# Sequential Swaps in a Nanobody Modelled Against a Pyrodictiaceae SpoU-Type Methyltransferase

The target is a tRNA/rRNA methyltransferase SpoU type domain-containing protein from Pyrodictiaceae.

Target sequence: MRPKIVVVFYHPKDPANVEDMKRIVEDFGGDLLIIPRKGVLEDHPNAVSFEEAVSRIRSCEKILLETYGFNRLDEIDLECSRCIAIIVGAEDYGVPQTVGEKFSPDVVARIPMAVEGMSYNVVSTVVMALAEIVYKCRST

Starting nanobody, numbered sequentially like the target: DVQLVESGGGLVQPGGSLRLSCAASESTSLRYAMAWYRQGPGEQRELVAVIQRSGSTNYADSVKGRFTISRDNAKNMVYLLMSNLRPEDTAVYYCNRNEYGPWGQGTQVTVSS

Modelled complex:
């Protein structure tokens, strides 16, 4: 059984990354939400306010992906019967800690070492996280 | 919500040892990493040590080789064994399962010079 997945992309800069992200998230059966920065993708069909994004993921286990997270994603125990929300940030500045707190994440995690040799592109980060979730939840 | 209660702090001479304890509620300690932070007078809170669910550990450079984090998942306890204490280790120590809080009252460690 695959968990319900929501990906929240905070302040995307590059429309190409958003289109790649949308395709990948939908291929995993999830929903993409975008919180646009001023002047960038504000009219995108997936664009929502910060408040709406928080509301939409309130009942999910919320995983904020950032390099400042002390949890390793491969080391946490996911609630696979629950909605799982993945929160990622801007290509240039990520999710600042003050903003990250407002999402009320259950965990702030960094990507496992299996990302060795890859750039820290936000799309690649989400692909790795989605793959980890599918693997962890394969037996439920 | 998780309640985290720190204890074991006190006044100690340089070179001494203390063992801090963090009691966590049953519902959450087995699923995530746990961490110790500290905040000295007029300083920002800093990460000191992390222990993953598996038992893997990481330390700040300033305490590496002197501090040991451990966990007892059956008892929902996290510990910080502090050895060879220095005046600069003087701080309020907090345990937490994420970077944002909420933060408990912490436990004061004072290393008198």
């Amino acid at each position: 059984m695959r968990p319900k997945i929501v990906v929240v992309f905070y302040h995307p800069k590059d429309p190409a990354n958003v289109e790649d992200m949308k395709r990948i998230v939908e291929d995993f059966g999830g929903d993409l939400l975008i919180i646009p920065r001023k002047g960038v993708l504000e009219d995108h069909p997936n664009a929502v306010s910060f408040e709406e994004a928080v509301s939409r993921i309130r009942s999910c286990e919320k995983i904020l992906l950032e390099t400042y997270g002390f949890n390793r994603l491969d080391e946490i125990d996911l609630e696979c019967s629950r909605c799982i929300a993945i929160i990622v940030g801007a290509e240039d500045y990520g999710v600042p800690q003050t903003v990250g707190e407002k999402f009320s994440p259950d965990v702030v995690a960094r990507i496992p070492m299996a990302v060795e040799g890859m750039s820290y592109n936000v799309v690649s980060t989400v692909v790795m996280a989605l793959a980890e979730i599918v693997y962890k939840c394969r037996s439920t | 919500d998780v309640q985290l209660v720190e204890s074991g702090g006190g006044l100690v001479q340089p070179g001494g040892s203390l063992r801090l304890s963090c009691a966590a509620s049953e519902s959450t300690s087995l699923r995530y990493a746990m961490a110790w932070y500290r905040q000295g007078p007029g300083e920002q809170r800093e990460l000191v040590a992390v222990i993953q669910r598996s038992g893997s550990t990481n330390y700040a450079d300033s305490v590496k080789g002197r501090f040991t984090i451990s966990r007892d998942n059956a008892k929902n306890m996290v510990y910080l064994l502090m050895s060879n204490l220095r005046p600069e280790d003087t701080a309020v120590y907090y345990c937490n399962r994420n970077e944002y809080g909420p933060w408990g009252q912490g436990t004061q460690v004072t290393v008198s010079s």

All structures here are computed, and each effect on binding is likewise a computational call, drawn from how a structure prediction model scored the interface rather than from any measurement.

## Arg31→Gly + Ser54→Pro

The first mutant changed two binder loops. In CDR1, Arg31 formed salt bridges with the target's Glu61 and Glu79 and hydrogen-bonded to Asp77. In CDR2, Ser54 hydrogen-bonded to the target's Glu75.

The modelled interaction became much weaker, so the starting design remained the current lead. Gly31 kept only a backbone-to-backbone hydrogen bond with Asp77, and Pro54 packed against Glu75 without hydrogen bonding. Loss of the positive charge facing an acidic patch is a likely contributor, though the two swaps were not separated.

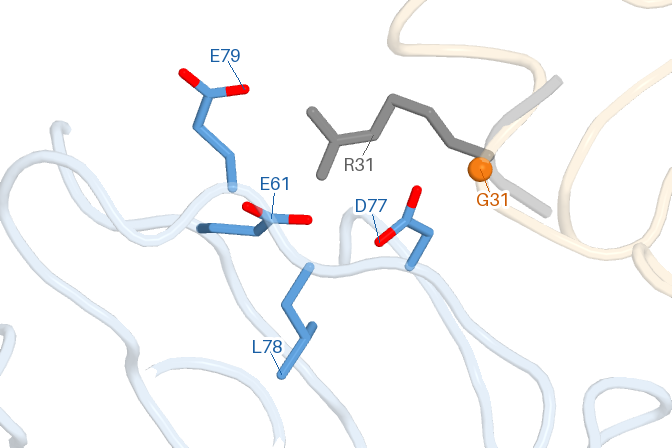
Close-up of Arg31→Gly, with the old side chain gray, the new one orange, and target residues Glu61, Asp77, Leu78 and Glu79 blue. Only one of the repeated predictions is pictured each time, with dashes for its possible hydrogen bonds; the discussion ignores those that don't recur across predictions.

## Ala33→Asp + Ser54→Thr

Ala33, in CDR1, packed against the target's Phe70 and Asn71, and its backbone hydrogen-bonded to Asn71. Ser54 again supplied the hydrogen bond to Glu75.

This pair was predicted to be strongly harmful, and neither swap was kept. The model did not settle on a reliable pose, so there are no new contacts to interpret. A charged side chain replacing a small nonpolar one beside Phe70 may be part of the problem.

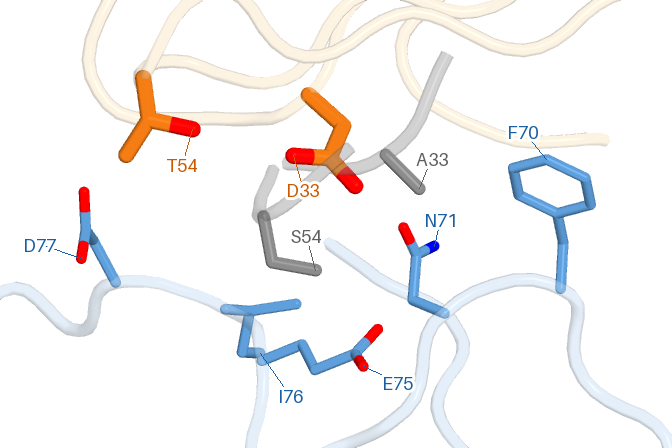
Close-up of Ala33→Asp and Ser54→Thr, with target residues Phe70, Asn71, Glu75, Ile76 and Asp77.

## Gln52→Lys + Arg97→Leu

In CDR2, the side chain of Gln52 hydrogen-bonded to the backbone of the target's Phe70 and Arg72 and packed against Arg72 and Glu75. Arg97, in CDR3, made only slight contact with Phe70, Asn71 and Asp106.

Predicted affinity decreased, and the lead was unchanged. Lys52 gained a salt bridge with Glu75 but lost both hydrogen bonds to the target backbone, while Leu97 touched the target as lightly as Arg97 had. Ser54 also lost its hydrogen bond to Glu75. The new charge pair apparently did not make up for the lost polar contacts, although the share due to Leu97 is unknown.

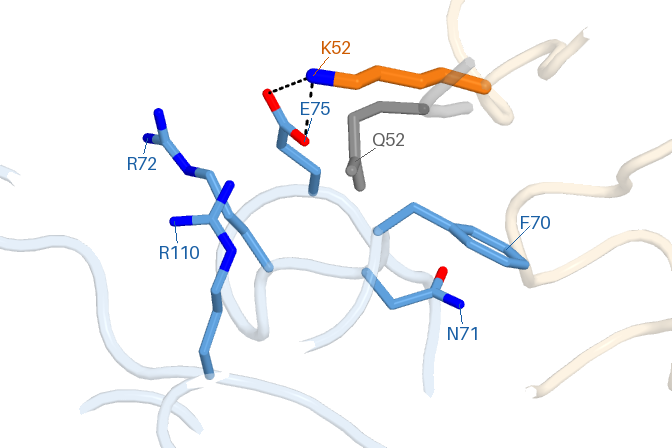
Close-up of Gln52→Lys, with target residues Phe70, Asn71, Arg72, Glu75 and Arg110.

## Tyr32→His

Tyr32, in CDR1, hydrogen-bonded to the target's Glu61 and packed against Ile76, Asp106 and Val107.

The swap was expected to hurt binding and was dropped. His32 still packed against Ile76 and Val107, and now Asp77, but it lost the hydrogen bond to Glu61 and the packing on Asp106. The missing polar contact is a plausible reason.

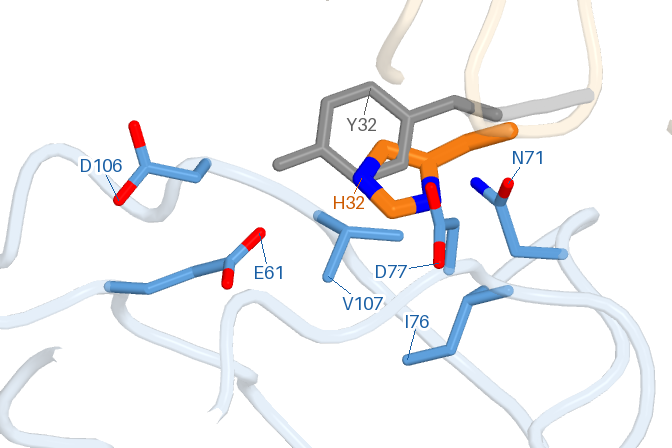
Close-up of Tyr32→His, with target residues Glu61, Asn71, Ile76, Asp77, Asp106 and Val107.

## Tyr32→Leu + Ser54→Arg

This mutant replaced the same Tyr32, with its hydrogen bond to Glu61 and its packing on Ile76, Asp106 and Val107, along with Ser54, the hydrogen-bonding partner of Glu75.

The computed effect was a large loss of affinity, and the starting design stayed in front. Leu32 packed against Ile76 and Val107 only, and Arg54 made little contact with Glu75 despite their opposite charges. Leucine cannot replace tyrosine's side-chain hydrogen bond, which probably contributed, but the pair leaves the blame shared.

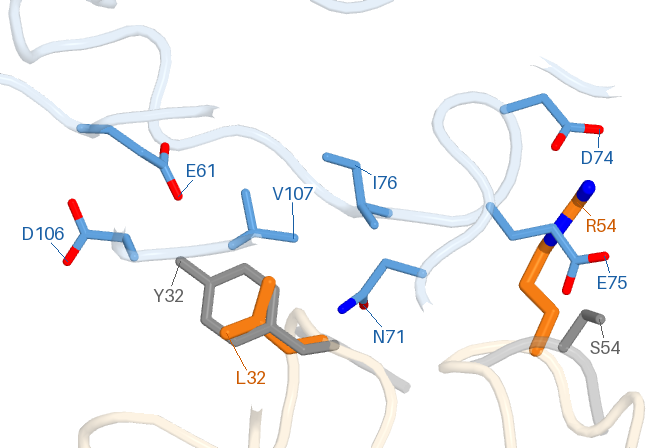
Close-up of Tyr32→Leu and Ser54→Arg, with target residues Glu61, Asn71, Asp74, Glu75, Ile76, Asp106 and Val107.

## Tyr100→Leu

Tyr100, in CDR3, hydrogen-bonded to the target's Tyr68 and packed against Gln97, Gly100, Glu101, Pro105 and Val108.

The swap was predicted to be harmless, with no gain to justify carrying it forward. Leu100 gave up the hydrogen bond but kept all of the packing and added contact with Tyr68. Nonpolar packing may have offset the lost polar contact.

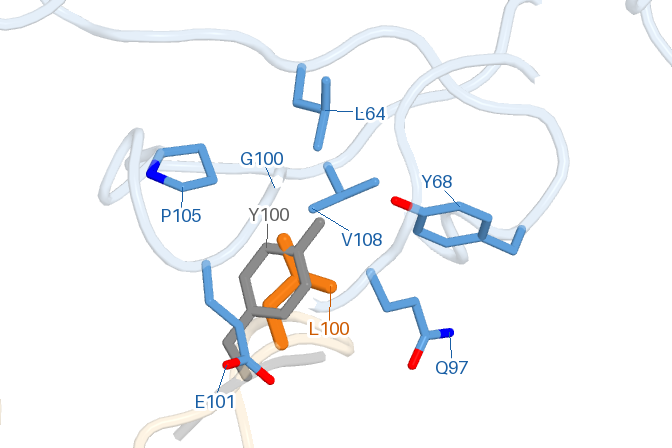
Close-up of Tyr100→Leu, with target residues Leu64, Tyr68, Gln97, Gly100, Glu101, Pro105 and Val108.

## Asn98→Gln + Tyr100→Gln

Asn98, in CDR3, just grazed the target's Phe70. Its partner in this mutant was Tyr100, with the broad packing and the Tyr68 hydrogen bond already described.

The modelled interaction weakened, and the lead held. Gln98 made only light contacts, with Phe70, Pro105, Asp106 and Val108, while Gln100 packed against Glu101 alone. Polar glutamine seems a poor substitute for a side chain that covers this much surface, though Gln98 may also have played a part.

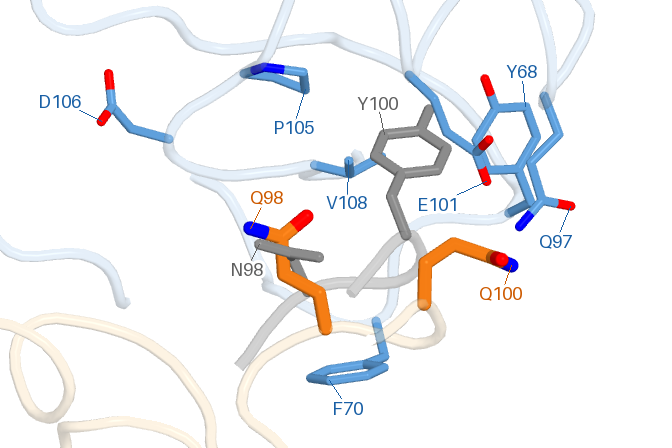
Close-up of Asn98→Gln and Tyr100→Gln, with target residues Tyr68, Phe70, Gln97, Glu101, Pro105, Asp106 and Val108.

## Ala35→Ser + Glu99→Tyr

Ala35, in CDR1, packed against the target's Phe70. Glu99, in CDR3, packed against Gly69, Phe70 and Val108, and its side chain hydrogen-bonded to the backbone of Phe70.

Together the swaps were predicted to be severely harmful, and both were discarded. No dependable pose emerged, so the contacts cannot show which one mattered or why.

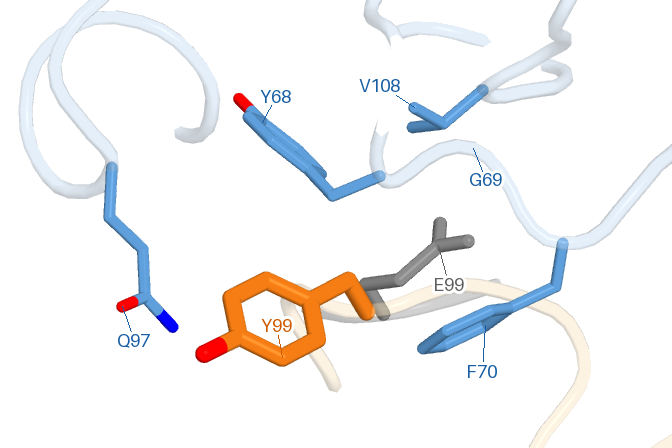
Close-up of Glu99→Tyr, with target residues Tyr68, Gly69, Phe70, Gln97 and Val108.

## Arg31→Val + Tyr32→His

Two neighbors in CDR1 changed here: Arg31, with its salt bridges to Glu61 and Glu79 and hydrogen bonds to Asp77, and Tyr32, with its hydrogen bond to Glu61 and packing on Ile76, Asp106 and Val107.

Predicted affinity fell, leaving the lead as it was. The nanobody shifted on the target. Val31 had no lasting contact, whereas His32 hydrogen-bonded to Glu61 and packed against Glu61 and Asp106. Arg97 gained a salt bridge with Asp106, but Gln52 lost its contacts with Arg72, and Glu99 came close to the like-charged Glu66. Losing the charge at position 31 is a reasonable suspect.

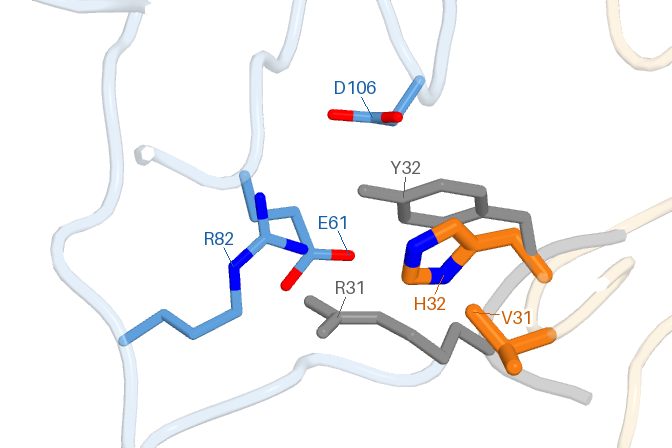
Close-up of Arg31→Val and Tyr32→His, with the old binder laid onto the new pose and target residues Glu61, Arg82 and Asp106.

## Ser54→Thr

Here Ser54, hydrogen-bonded to the target's Glu75, was changed alone.

The modelled interaction was essentially unchanged, and serine was retained. Thr54 kept the hydrogen bond and also packed against Glu75, as expected of a slightly larger side chain that still carries a hydroxyl. This result makes Ala33→Asp the likelier source of the loss when the two were combined.

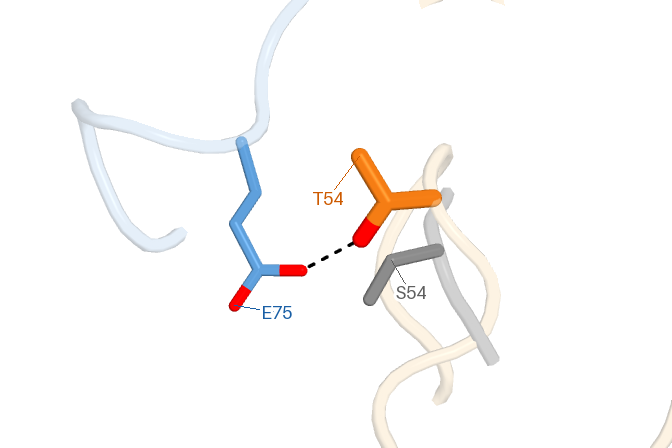
Close-up of Ser54→Thr, with target residue Glu75.

## Leu30→Ser + Glu99→Pro

Leu30, in CDR1, had no steady contact with the target. Glu99 packed against Gly69, Phe70 and Val108 and hydrogen-bonded to the backbone of Phe70.

Predicted affinity increased, and the mutant carrying Ser30 and Pro99 became the current lead. Ser30 still made no steady contact. Pro99 packed against Tyr68 and Val108, the backbone of Arg97 gained a hydrogen bond to Asn71, and the side chain of Asn98 gained one to the backbone of Pro105. Replacing a charge with a nonpolar residue may suit this surface, but the two swaps were never tested apart.

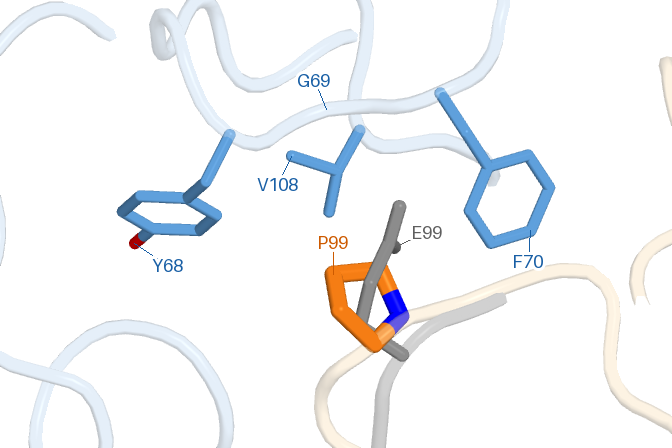
Close-up of Glu99→Pro, with target residues Tyr68, Gly69, Phe70 and Val108.

## Ala33→Val

In the new lead, Ala33 still packed against the target's Phe70 and Asn71, with its backbone hydrogen-bonded to Asn71.

This single swap was expected to hurt badly, and alanine stayed. Val33 packed against Asn71 but lost both the Phe70 contact and the backbone hydrogen bond. Arg31 and Gln52 each lost a hydrogen bond as well, to the backbone of Asp77 and Arg72 respectively. The extra bulk probably fits poorly here.

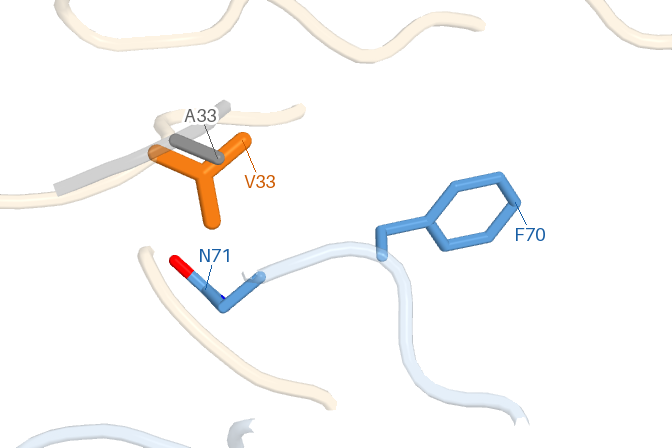
Close-up of Ala33→Val, with target residues Phe70 and Asn71.

## Arg31→Tyr + Ala33→Ile

Arg31 held salt bridges with the target's Glu61 and Glu79 and hydrogen bonds to Asp77 and Leu78. Ala33 contributed its packing on Phe70 and Asn71 and its backbone hydrogen bond.

The pair was predicted to be highly detrimental, so neither swap was carried forward. The model gave no trustworthy pose. Loss of charge at 31 and added bulk at 33 are both plausible causes, and they cannot be told apart here.

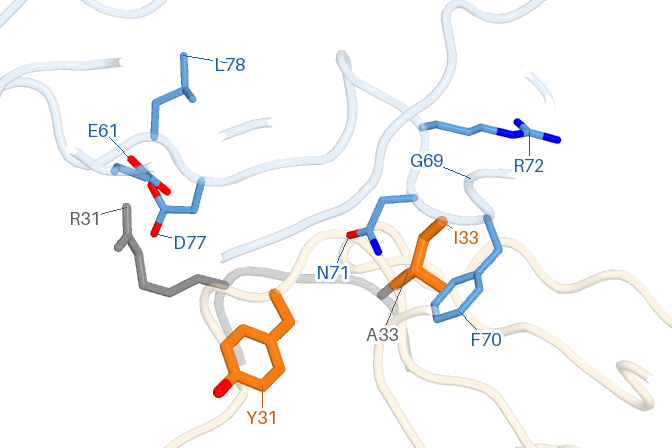
Close-up of Arg31→Tyr and Ala33→Ile, laid onto the earlier design's pose, with target residues Glu61, Gly69, Phe70, Asn71, Arg72, Asp77 and Leu78.

## Ala35→Val + Ser54→Ala

Ala35 packed against the target's Phe70. Ser54 now hydrogen-bonded to Glu75 through both its backbone and its side chain.

The modelled interaction weakened greatly, and the Ser30/Pro99 design kept its place. Val35 still packed against Phe70, but Ala54 had little contact with Glu75. Val50 lost its packing on Phe70, and the hydrogen bonds from Arg97 to Asn71 and from Asn98 to Pro105 disappeared. Removing the hydroxyl at 54 likely contributed, with the effect of Val35 unresolved.

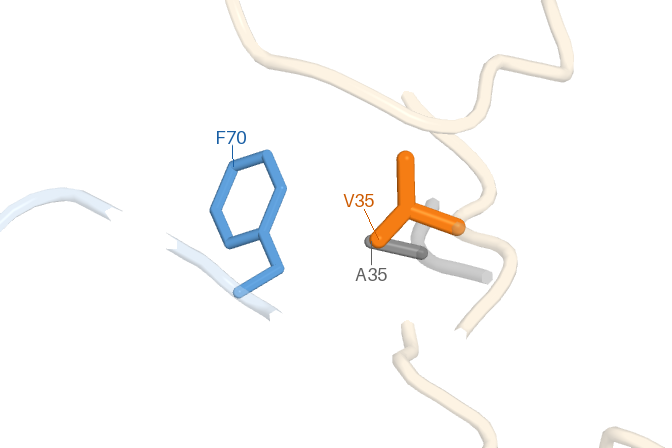
Close-up of Ala35→Val, with target residue Phe70.

## Asn98→Ser

In the current lead, the side chain of Asn98 hydrogen-bonded to the backbone of the target's Pro105.

The swap was predicted to be neutral, and asparagine was kept. Ser98 only brushed Phe70 and Val108, and Arg97 lost its hydrogen bonds to Asn71 and Asp106, while Pro99 gained packing on Phe70. That gain may have balanced the losses, but the contacts do not settle the matter.

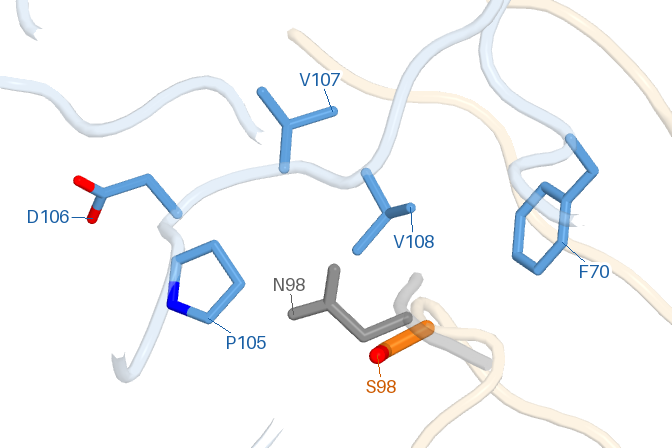
Close-up of Asn98→Ser, with target residues Phe70, Pro105, Asp106, Val107 and Val108.

## Tyr100→Leu, with Ser30 and Pro99 present

This swap returned in a changed background. Tyr100 now packed against the target's Leu64, Tyr68, Gln97, Gly100, Glu101, Pro105 and Val108 and hydrogen-bonded to Tyr68.

This time it was expected to help, and Leu100 joined Ser30 and Pro99 in the current lead. Leu100 lost the hydrogen bond and the Leu64 contact but kept the rest of the packing, and Pro99 gained contact with Phe70. The added nonpolar contact beside it may explain why the swap helped here and was only neutral before.

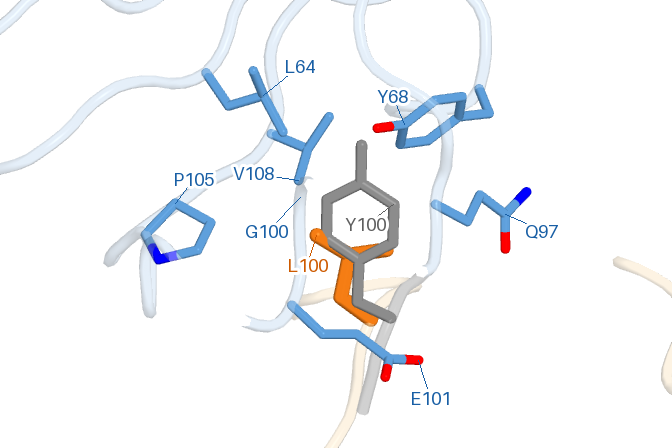
Close-up of Tyr100→Leu in the Ser30/Pro99 background, with target residues Leu64, Tyr68, Gln97, Gly100, Glu101, Pro105 and Val108.

## Ser29→Val + Ala33→Gly

Ser29, in CDR1, had no steady contact with the target. Ala33 packed against Phe70 and Asn71 and hydrogen-bonded to Asn71 through its backbone.

The modelled interaction grew stronger, and both swaps entered the current lead. Val29 still made no steady contact. Gly33 gave up its packing but kept the backbone hydrogen bond. Arg97 gained a salt bridge with Asp106, and Arg53 packed against Glu75, while Leu47 lost its contact with Phe70. Reduced bulk at 33 is consistent with the gain, but the part played by Val29 is unknown.

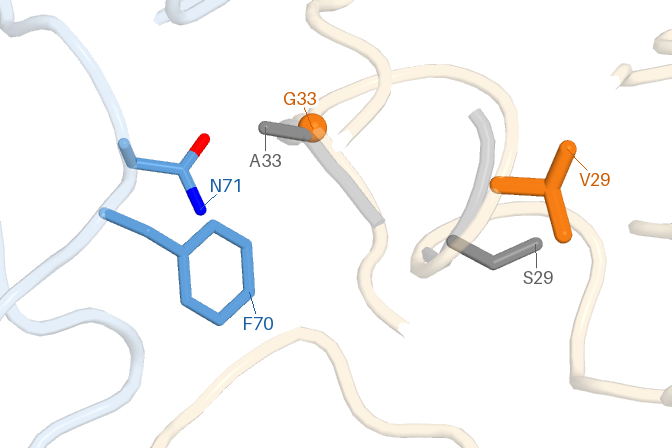
Close-up of Ser29→Val and Ala33→Gly, with target residues Phe70 and Asn71.

## Gln52→Ala + Asn98→Arg

Gln52 hydrogen-bonded to the backbone of the target's Phe70 and Arg72 and packed against Arg72 and Glu75. Asn98 hydrogen-bonded to the backbone of Pro105.

Predicted affinity dropped sharply, and both swaps were rejected. No reliable pose was produced. Alanine cannot make the side-chain hydrogen bonds of Gln52, which may account for some of the loss, but the effect of Arg98 was not isolated.

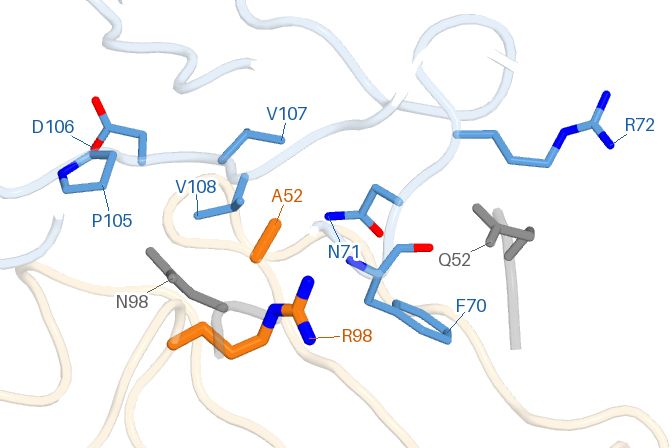
Close-up of Asn98→Arg and Gln52→Ala, with target residues Phe70, Asn71, Arg72, Pro105, Asp106, Val107 and Val108.

## Final design

The overall best design carried Ser29→Val + Leu30→Ser + Ala33→Gly + Glu99→Pro + Tyr100→Leu. Its predicted affinity was far higher than that of the starting nanobody, and its modelled interface was confident.

Final nanobody: DVQLVESGGGLVQPGGSLRLSCAASESTVSRYGMAWYRQGPGEQRELVAVIQRSGSTNYADSVKGRFTISRDNAKNMVYLLMSNLRPEDTAVYYCNRNPLGPWGQGTQVTVSS

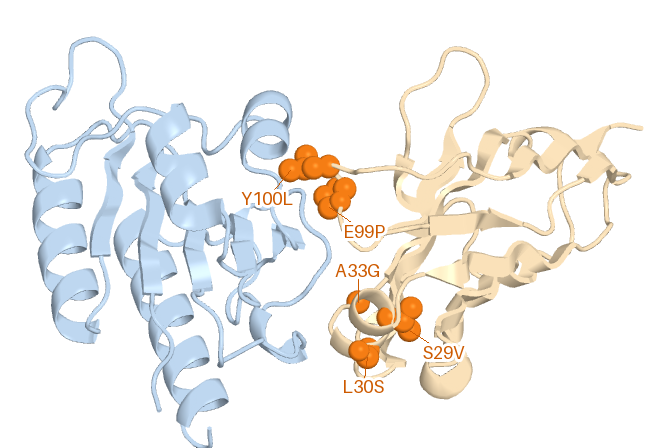
The whole final complex, with the target pale blue, the binder pale orange, and the side chains that differ from the start shown as orange spheres.

## What this target wants from a binder

The predictions favor a small, uncharged residue at position 33, beside the target's Phe70 and Asn71. Valine alone was strongly harmful there, aspartate and isoleucine appeared in harmful pairs, and glycine was part of a helpful one. Ala35 is best left alone, though it was only ever changed alongside another residue.

Around the target's acidic Glu61, Asp77 and Glu79, the predictions favor arginine at 31 and tyrosine at 32. Every replacement of Arg31 came in a harmful pair, while histidine at 32 was harmful by itself. Gln52 appears valuable for its hydrogen bonds to the target's backbone, with the caution that both of its replacements were tested in pairs. At 54, a small hydroxyl side chain facing Glu75 is favored: serine and threonine scored alike, while proline, arginine and alanine all appeared in harmful pairs.

In CDR3, the predictions favor nonpolar packing against Tyr68, Phe70, Pro105 and Val108. Proline at 99 came with a gain, shared with Ser30, and leucine at 100 helped once those two were in place. Glutamine at 100 is best avoided, although its test also changed position 98, where asparagine and serine performed equally well.